# Nanobody mutations at the ThiS interface

The starting design is a 119-residue nanobody that sets CDR2, CDR3 and part of its framework against a loop-rich face of the thiamine biosynthesis protein ThiS from Aeromicrobium. All structures and binding outcomes here are computed, not measured.

Target sequence: MTAGHISIVLDGTPTKVPAGSTLRETIARHIDRELDASSAPIDGGRLGVAVAVDGMVVPRGDWHDHLMVDGAAVDVVTATQGG

Starting nanobody: QVKLEESGGGLVQAGRSLRLSCAASEHLDSFEAMGWFRQAPGKERESVAVINLGIGRTSYADSVKGRFTISRDNAKKTLYLQMNSLKPEDTAVYYCAARSPGSDEYDSWGQGTQVTVSS

Backbone model:
């Protein structure tokens, strides 16, 4: 049962997330990293990504309070440090 | 076990208003999010209005934006849906639901309350 989900497009792939999900929890699941309340990795490392929603960059400090809406296009850009 | 009980549904003429209530057995701040969902005959259940309780932000389906308002009263452990300017297409069973912290699903659901809007 998918009751209570909305659809977004995450790195070009249609993805279901719970209605009322924040960008932080959506990104955490997508990159398989645990993030704290400030959207910093629990393991203390650098996150290495930037995120845009509908073509607009969302600063990491705002992820915790940015709600996903149905149909949002989310793009995650990793830092290009050569491997 | 978390219990959610909807009330306030009924038969109403188009253009009129209703307010739905959802009484919870737990403090609302124990949930990550709560919301109202609806299912019309022959259709899939859809999100209507949601509040993320940790941050206090709300989201609405495009079809109800500007007409419906979600709100809450923490002292009464109650979530509300104010439905104004009702249309026949709003006819559905309306469900209250809650999502536990850390869950990727709405894991508590009410039994539903029927709203029927006649032209």
């Amino acid at each position: 049962m998918t009751a209570g989900h909305i659809s977004i497009v995450l790195d070009g792939t249609p993805t279901k997330v719970p209605a009322g999900s924040t960008l932080r929890e959506t990104i955490a699941r997508h990159i398989d990293r645990e993030l704290d309340a400030s959207s910093a990795p629990i393991d203390g490392g650098r996150l290495g990504v930037a995120v845009a929603v509908d073509g607009m960059v969302v600063p990491r400090g705002d992820w915790h309070d940015h709600l996903m809406v149905d149909g949002a296009a989310v793009d995650v850009v990793t830092a290009t440090q050569g491997g | 076990q978390v219990k959610l009980e909807e009330s306030g549904g009924g038969l109403v003429q188009a253009g009129r208003s209703l307010r739905l209530s959802c009484a919870a057995s737990e403090h609302l701040d124990s949930f990550e999010a709560m919301g109202w969902f609806r299912q019309a005959p022959g259709k899939e259940r859809e999100s209507v209005a949601v509040i993320n309780l940790g941050i206090g932000r709300t989201s609405y389906a495009d079809s109800v934006k500007g007409r419906f308002t979600i709100s809450r009263d923490n002292a009464k452990k109650t979530l509300y849906l104010q439905m104004n300017s009702l249309k026949p297409e709003d006819t559905a069973v309306y469900y209250c639901a809650a999502r536990s912290p850390g869950s990727d699903e709405y894991d508590s659901w009410g039994q539903g309350t029927q709203v029927t809007v006649s032209s």

Numbering is sequential along each chain. The binder's Phe37, Val50, Tyr106 and Trp109 cover the small target residues Ala3, Gly4 and Ala19. CDR2 meets target Gly20, Asp65 and Leu67, while CDR3 also reaches target His5, Pro18 and Glu25. Mutations are always in the binder, and each design builds on the running best.

## Arg57Lys and Arg99Lys

Arg57Lys with Arg99Lys greatly reduces predicted binding. Originally, Arg57 in CDR2 forms a salt bridge with target Asp65, and Arg99 in CDR3 forms one with target Glu25. Lysine keeps the charge, yet no reliable pose emerges, so arginine's reach or shape may matter at one or both sites.

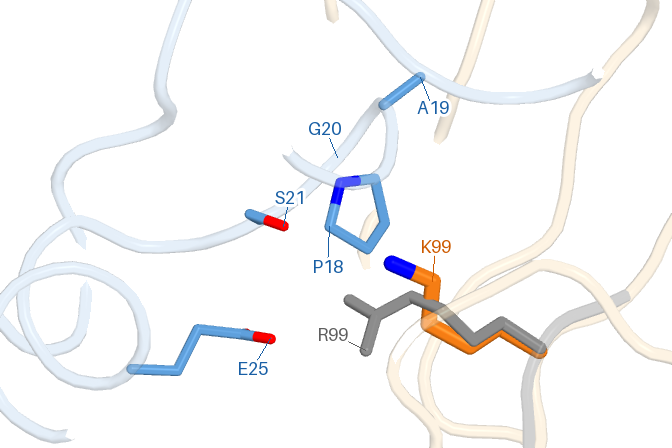
Arg99Lys overlaid on the earlier pose near target Pro18 and Glu25, with the old side chain gray, the new orange and target residues blue. Only one of the repeated predictions is pictured each time, with dashes for its possible hydrogen bonds; a bond that most other predictions lack is treated as absent in the text.

## Ser59Thr and Glu105Asp

Predicted binding improves with Ser59Thr and Glu105Asp. In CDR2, threonine's extra methyl group accompanies packing on target Leu67, which serine only grazed. In CDR3, the shorter aspartate replaces marginal contacts with packing on target Met1 and hydrogen bonds to target His5 and the Thr2 backbone. Either mutation could be responsible, and both join the running best.

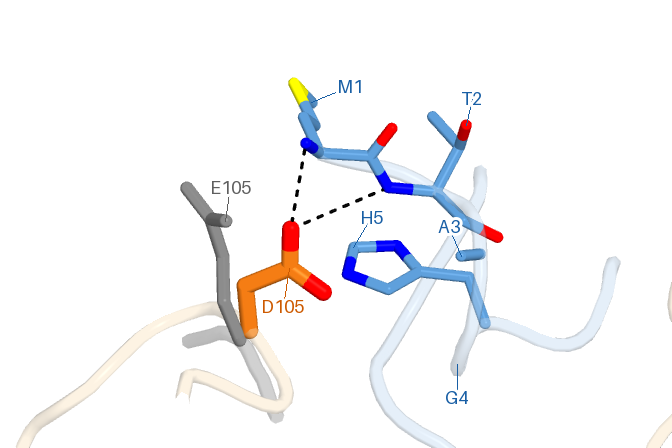
Glu105Asp beside target Met1, Thr2 and His5.

## Asn52Met and Arg99Tyr

Combining Asn52Met and Arg99Tyr sharply reduces predicted binding. Asn52 in CDR2 had hydrogen-bonded to the target's Gly20 backbone, a role methionine's side chain suits poorly, and tyrosine cannot form a salt bridge with target Glu25. The new contacts are too uncertain to interpret.

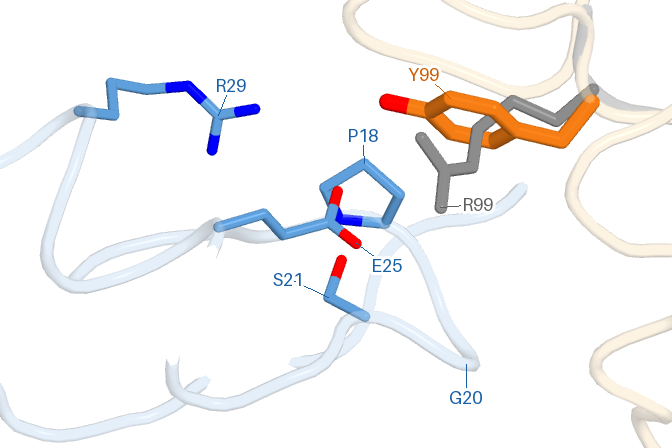
Arg99Tyr overlaid on the earlier pose near target Pro18 and Glu25.

## Val50Ile, Asn52Tyr and Arg99Tyr

With Val50Ile, Asn52Tyr and Arg99Tyr, predicted binding is again greatly reduced, and no dependable pose results. Extra bulk could crowd target Ala19 and Gly20, where the binder's Val50 and Asn52 sat, and the positive charge facing target Glu25 is gone.

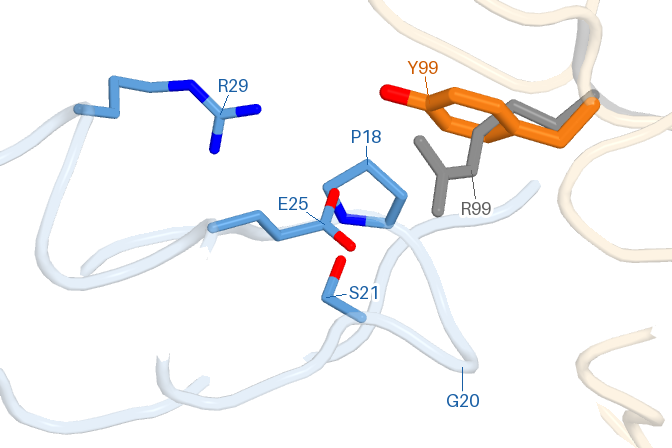
Arg99Tyr superimposed on the earlier pose by target Gly20, Glu25 and Arg29.

## Arg57Gly, Thr59Ser and Pro101Leu

Arg57Gly, Thr59Ser and Pro101Leu together reduce predicted binding. Glycine gives up the salt bridge and hydrogen bond to target Asp65, and both CDR2 positions lose their packing on target Leu67. CDR3 position 101 makes no lasting contact before or after, so the CDR2 losses seem the likelier cause.

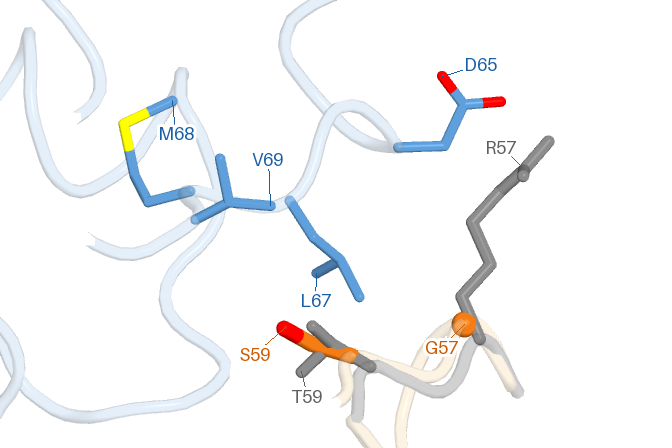
Arg57Gly and Thr59Ser beside target Asp65 and Leu67.

## Thr58Val and Arg99Phe

A large reduction in predicted binding follows Thr58Val and Arg99Phe. Thr58 in CDR2 only brushed target Leu67, whereas Arg99 lay against target Pro18 and paired with Glu25. Losing that charge is a plausible explanation, though the design cannot be placed reliably.

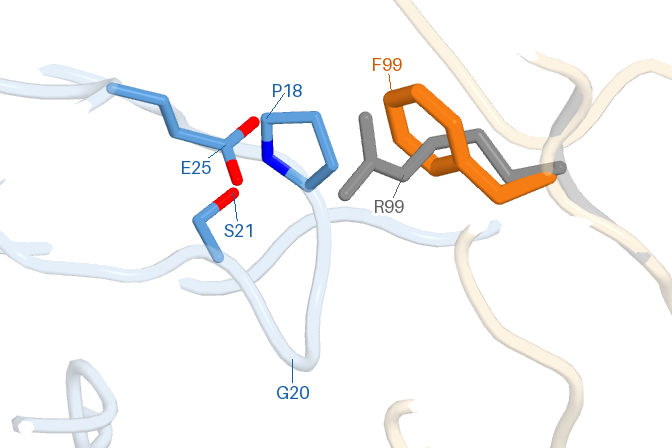
Arg99Phe overlaid on the earlier pose near target Pro18 and Glu25.

## Asn52Gly, Arg99Tyr and Tyr106Lys

Predicted binding falls steeply with Asn52Gly, Arg99Tyr and Tyr106Lys. The side chains that bonded to target Gly20 and Glu25 disappear, and a charge replaces the CDR3 ring covering target Gly4 and Ala19. The pose is uncertain, and the effects cannot be separated.

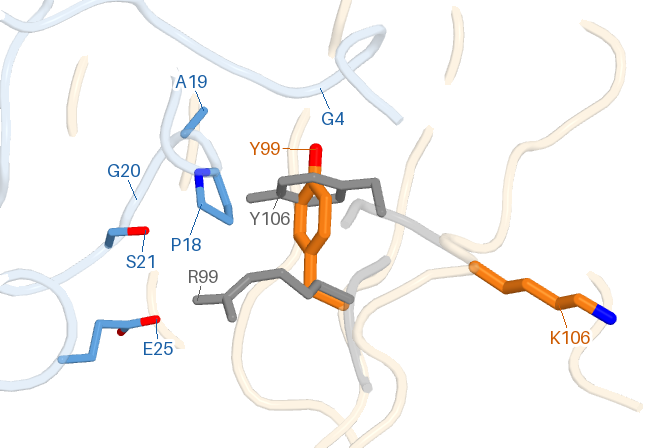
Arg99Tyr and Tyr106Lys on the earlier pose near target Gly4, Ala19 and Glu25.

## Arg57Gly and Asp105Glu

Arg57Gly with Asp105Glu leaves predicted binding essentially unchanged, and the running best stays. The contacts do not explain this, since these positions lose their bonds to target Asp65, Thr2 and His5. Unlike the earlier Arg57Gly design, this one retains Thr59, hinting that the threonine is useful.

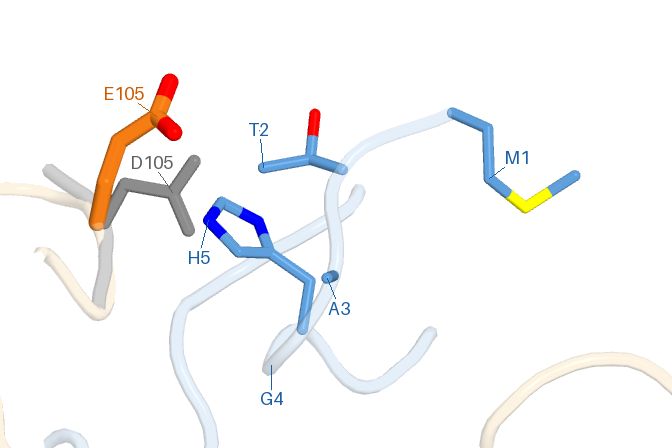
Asp105Glu beside target Met1, Thr2 and His5.

## Asn52Thr, Asp104Asn and Tyr106Asn

Asn52Thr, Asp104Asn and Tyr106Asn greatly reduce predicted binding. In the running best, Asp104 in CDR3 pairs with target Arg29. Asparagine removes that charge, while the shorter residues at 52 and 106 may fall short of target Gly20 and Ala19. No trustworthy pose is available to confirm this.

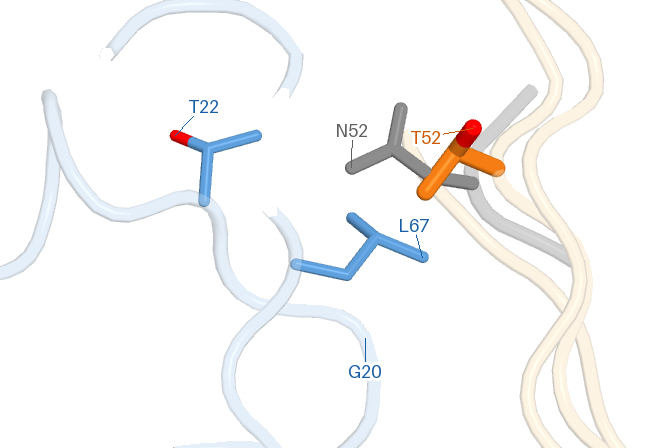
Asn52Thr overlaid on the earlier pose near target Gly20, Thr22 and Leu67.

## Gly54Glu, Arg57Lys and Asp104Phe

Gly54Glu, Arg57Lys and Asp104Phe greatly improve predicted binding, and all three are carried forward. CDR2 position 54, previously without a steady contact, gains a salt bridge to target Arg24. Lys57 preserves arginine's contacts with target Asp65 and Leu67, which points to Arg99Lys as the problem in the double-lysine design.

Phe104 keeps the backbone hydrogen bond to target His5 and trades its salt bridge for packing on target His5, Val17, Pro18 and Arg29. This patch appears to suit a broad ring, although no mutation is tested alone.

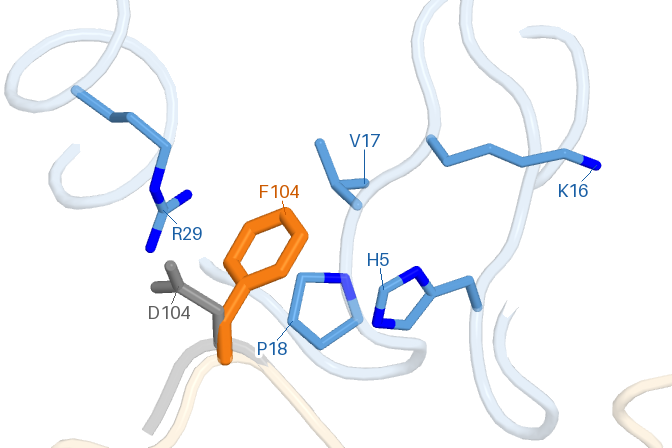
Asp104Phe among target His5, Val17, Pro18 and Arg29.

## Glu32Gln and Phe104Tyr

Adding Glu32Gln and Phe104Tyr improves predicted binding further, giving a new running best. Glutamine in CDR1 removes a negative charge near target Glu25, probably easing repulsion. Tyr104, with its added hydroxyl, gains a hydrogen bond to the target's Lys16 backbone and still rests on His5, Pro18 and Arg29. The improvement comes despite losing the packing on target Val17 and the bridge from Glu54 to target Arg24.

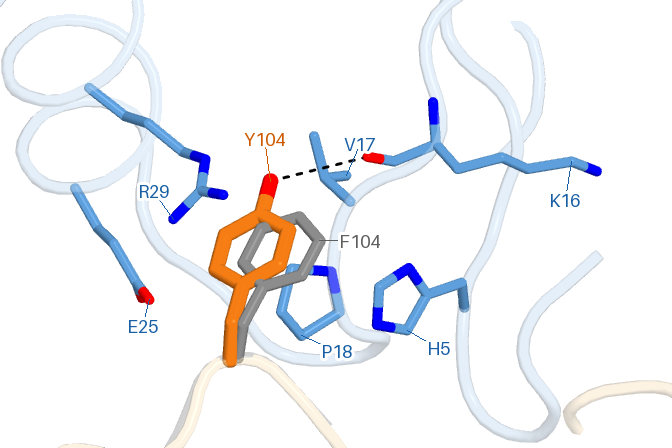
Phe104Tyr among target His5, Lys16, Pro18 and Arg29.

## Tyr104Leu and Asp105Ser

Predicted binding is much reduced by Tyr104Leu and Asp105Ser. Leucine keeps the backbone bond to target His5 but packs only on Arg29 and loses the Lys16 bond. Serine drops aspartate's hydrogen bond to target His5. The smaller pair seems to leave this patch poorly covered.

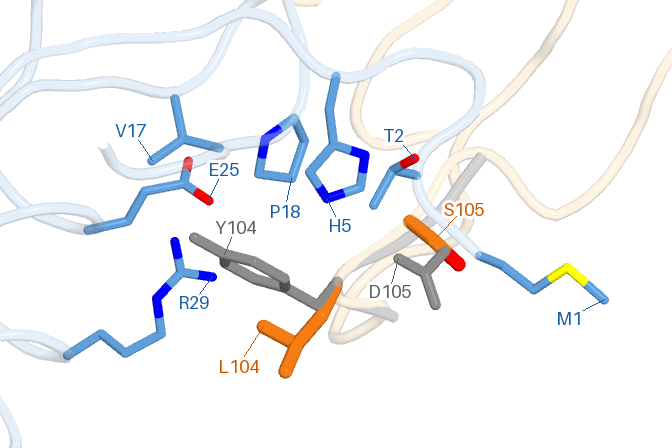
Tyr104Leu and Asp105Ser near target His5, Pro18 and Arg29.

## Thr59Tyr, Tyr104Ile and Tyr106Thr

The combination of Thr59Tyr, Tyr104Ile and Tyr106Thr sharply reduces predicted binding and yields no convincing pose. Bulk is added beside target Leu67, while small branched side chains replace two CDR3 rings, probably sacrificing packing and the hydrogen bonds to target Lys16 and Ala19.

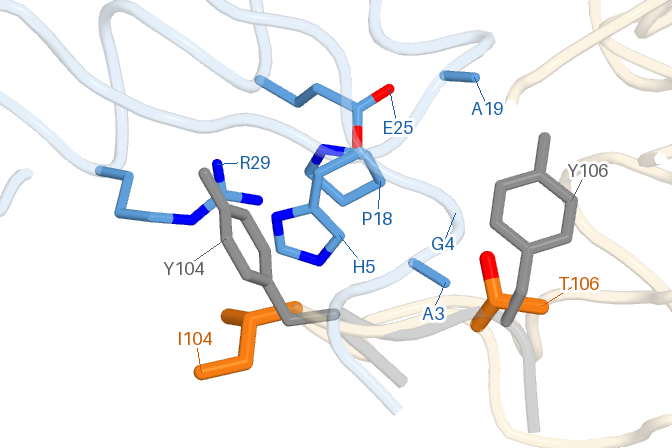
Tyr104Ile and Tyr106Thr near target Gly4, His5, Pro18 and Ala19.

## Thr58Gln, Tyr104Trp and Tyr106Ile

Thr58Gln, Tyr104Trp and Tyr106Ile bring a large reduction in predicted binding. Position 58 remains peripheral. Trp104 loses the bond to target Lys16 but packs broadly, and Glu54 regains target Arg24. Ile106 touches target Gly4 but loses both the packing and the hydrogen bond at Ala19, which may be the main cost.

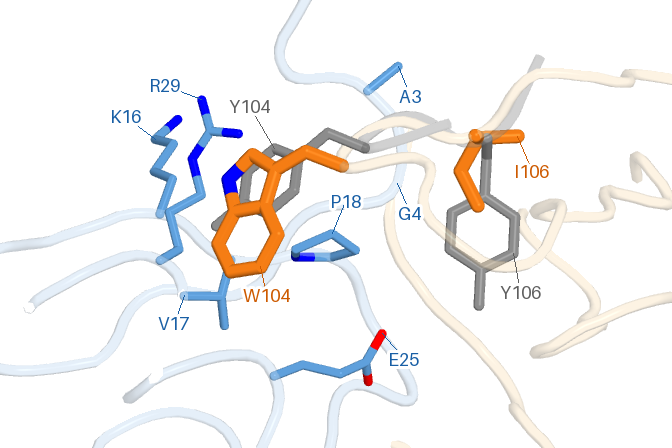
Tyr104Trp and Tyr106Ile near target Gly4, Val17, Pro18 and Arg29.

## Asn52Lys and Tyr104Phe

Predicted binding is reduced with Asn52Lys and Tyr104Phe. Lys52 gains a salt bridge to target Glu25 but leaves Gly20 and Leu67, while Phe104 keeps the ring's packing without bonding to target Lys16. The new charge pair apparently does not make up for two lost hydrogen bonds to the target backbone.

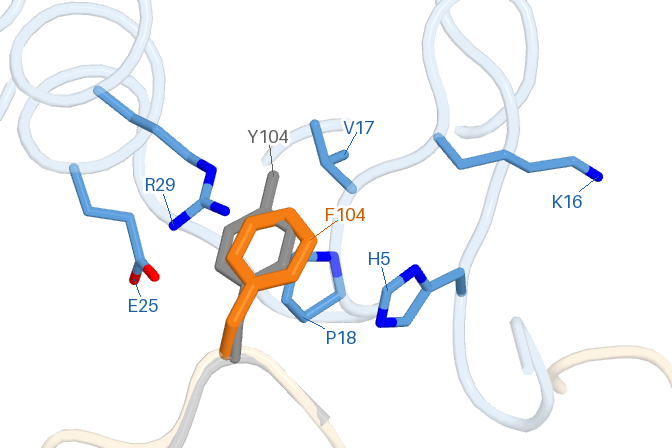
Tyr104Phe beside target His5, Lys16 and Pro18.

## Gln32Asn, Thr59Leu and Tyr106Asp

Together, Gln32Asn, Thr59Leu and Tyr106Asp greatly reduce predicted binding. Position 32 loses only a faint contact, and Leu59 reaches target Val69 as well as Leu67. Asp106, however, leaves target Gly4 and Ala19, and the binder's Tyr104 lets go of target His5. This suggests that the ring at 106 helps seat CDR3.

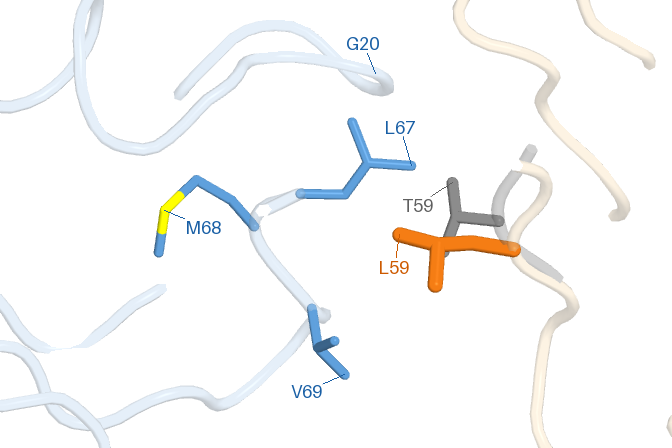
Thr59Leu beside target Leu67 and Val69.

## Thr59Trp and Arg99Lys

With Thr59Trp and Arg99Lys, predicted binding drops sharply. Position 59 shifts from target Leu67 to Ile6 and Val69. Lys99 still touches target Pro18 but loses the Glu25 salt bridge, although the binder's Gln32 gains a hydrogen bond there. Some packing on target Ala19, Gly20 and Asp65 also goes. Lysine's shorter reach and tryptophan's bulk may both contribute.

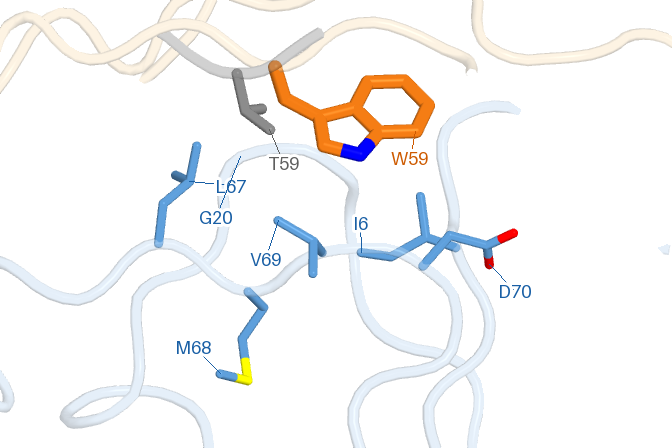
Thr59Trp near target Ile6, Leu67 and Val69.

## Asn52Tyr and Ile55Gly

Asn52Tyr with Ile55Gly reduces predicted binding. Tyr52 lies against target Thr22 and Leu67 but lacks the Gly20 hydrogen bond, and glycine removes isoleucine's packing on target Asp65 and Leu67. These CDR2 losses seem to outweigh a new contact between Tyr104 and target Val17.

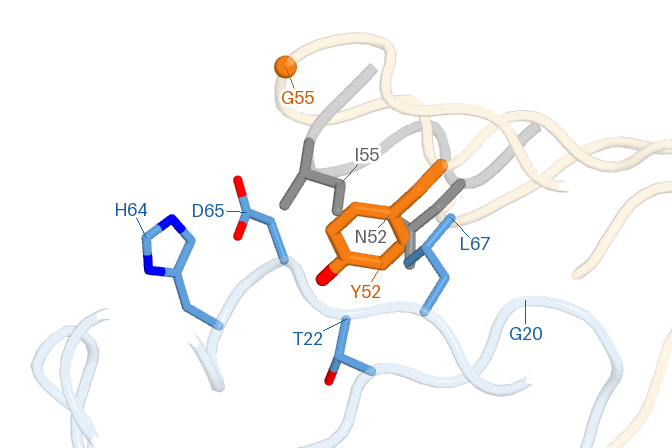
Asn52Tyr and Ile55Gly near target Gly20, Thr22, Asp65 and Leu67.

## Arg99Thr and Tyr104Trp

Predicted binding is greatly reduced by Arg99Thr and Tyr104Trp. Tryptophan keeps the hydrogen bonds to target His5 and Lys16 and packs widely, but the short Thr99 reaches neither target Pro18 nor Glu25. Contacts elsewhere are both gained and lost, leaving the missing arginine as the likeliest cause.

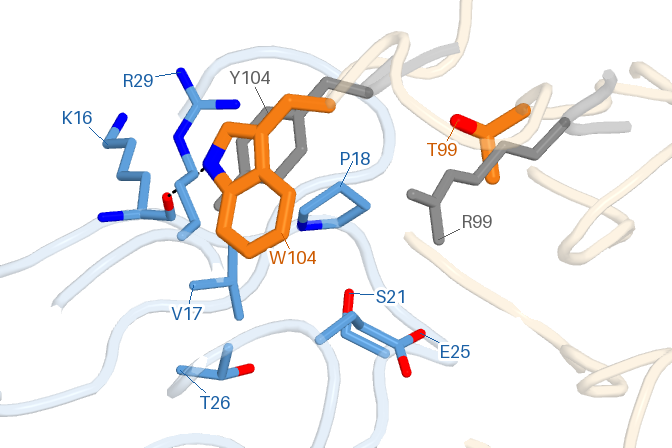
Tyr104Trp and Arg99Thr near target Lys16, Pro18, Glu25 and Arg29.

## The resulting nanobody

The best design overall carries Glu32Gln, Gly54Glu, Arg57Lys, Ser59Thr, Asp104Tyr and Glu105Asp. Its predicted binding is greatly improved over the start, and its interface is modelled with confidence.

Final sequence: QVKLEESGGGLVQAGRSLRLSCAASEHLDSFQAMGWFRQAPGKERESVAVINLEIGKTTYADSVKGRFTISRDNAKKTLYLQMNSLKPEDTAVYYCAARSPGSYDYDSWGQGTQVTVSS

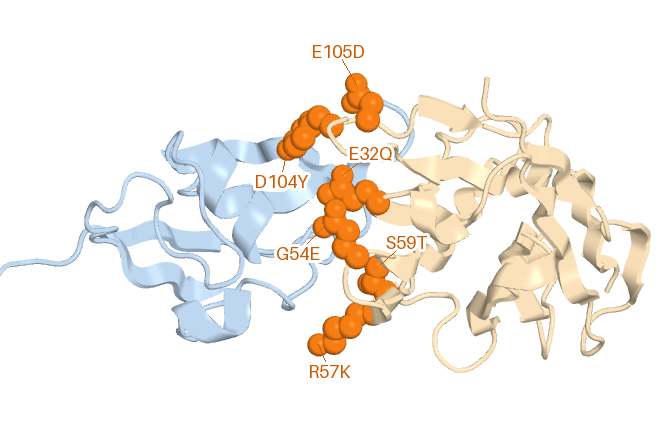
The whole final complex, with the target pale blue, the binder pale orange and side chains that differ from the start as orange spheres.

## What ThiS wants from a binder

In CDR3, the predictions favor Arg99 against target Glu25, Tyr106 over target Gly4 and Ala19, and an aromatic ring at 104, preferably a tyrosine that bonds to the target's Lys16 backbone. In CDR2, they favor the small polar Asn52 at target Gly20, Ile55 and Thr59 on target Leu67, and lysine or arginine at 57 facing target Asp65. Neutral Gln32 appears to suit its acidic neighbor on the target, positions 57 and 105 look more tolerant, and Phe37, Val50 and Trp109 supply hydrophobic packing.

These preferences are inferred from combined mutations. The predictions argue most consistently against replacing Arg99, even with lysine, or removing the ring at 106. They also disfavor replacing Asn52 or trading the ring at 104 for an aliphatic side chain.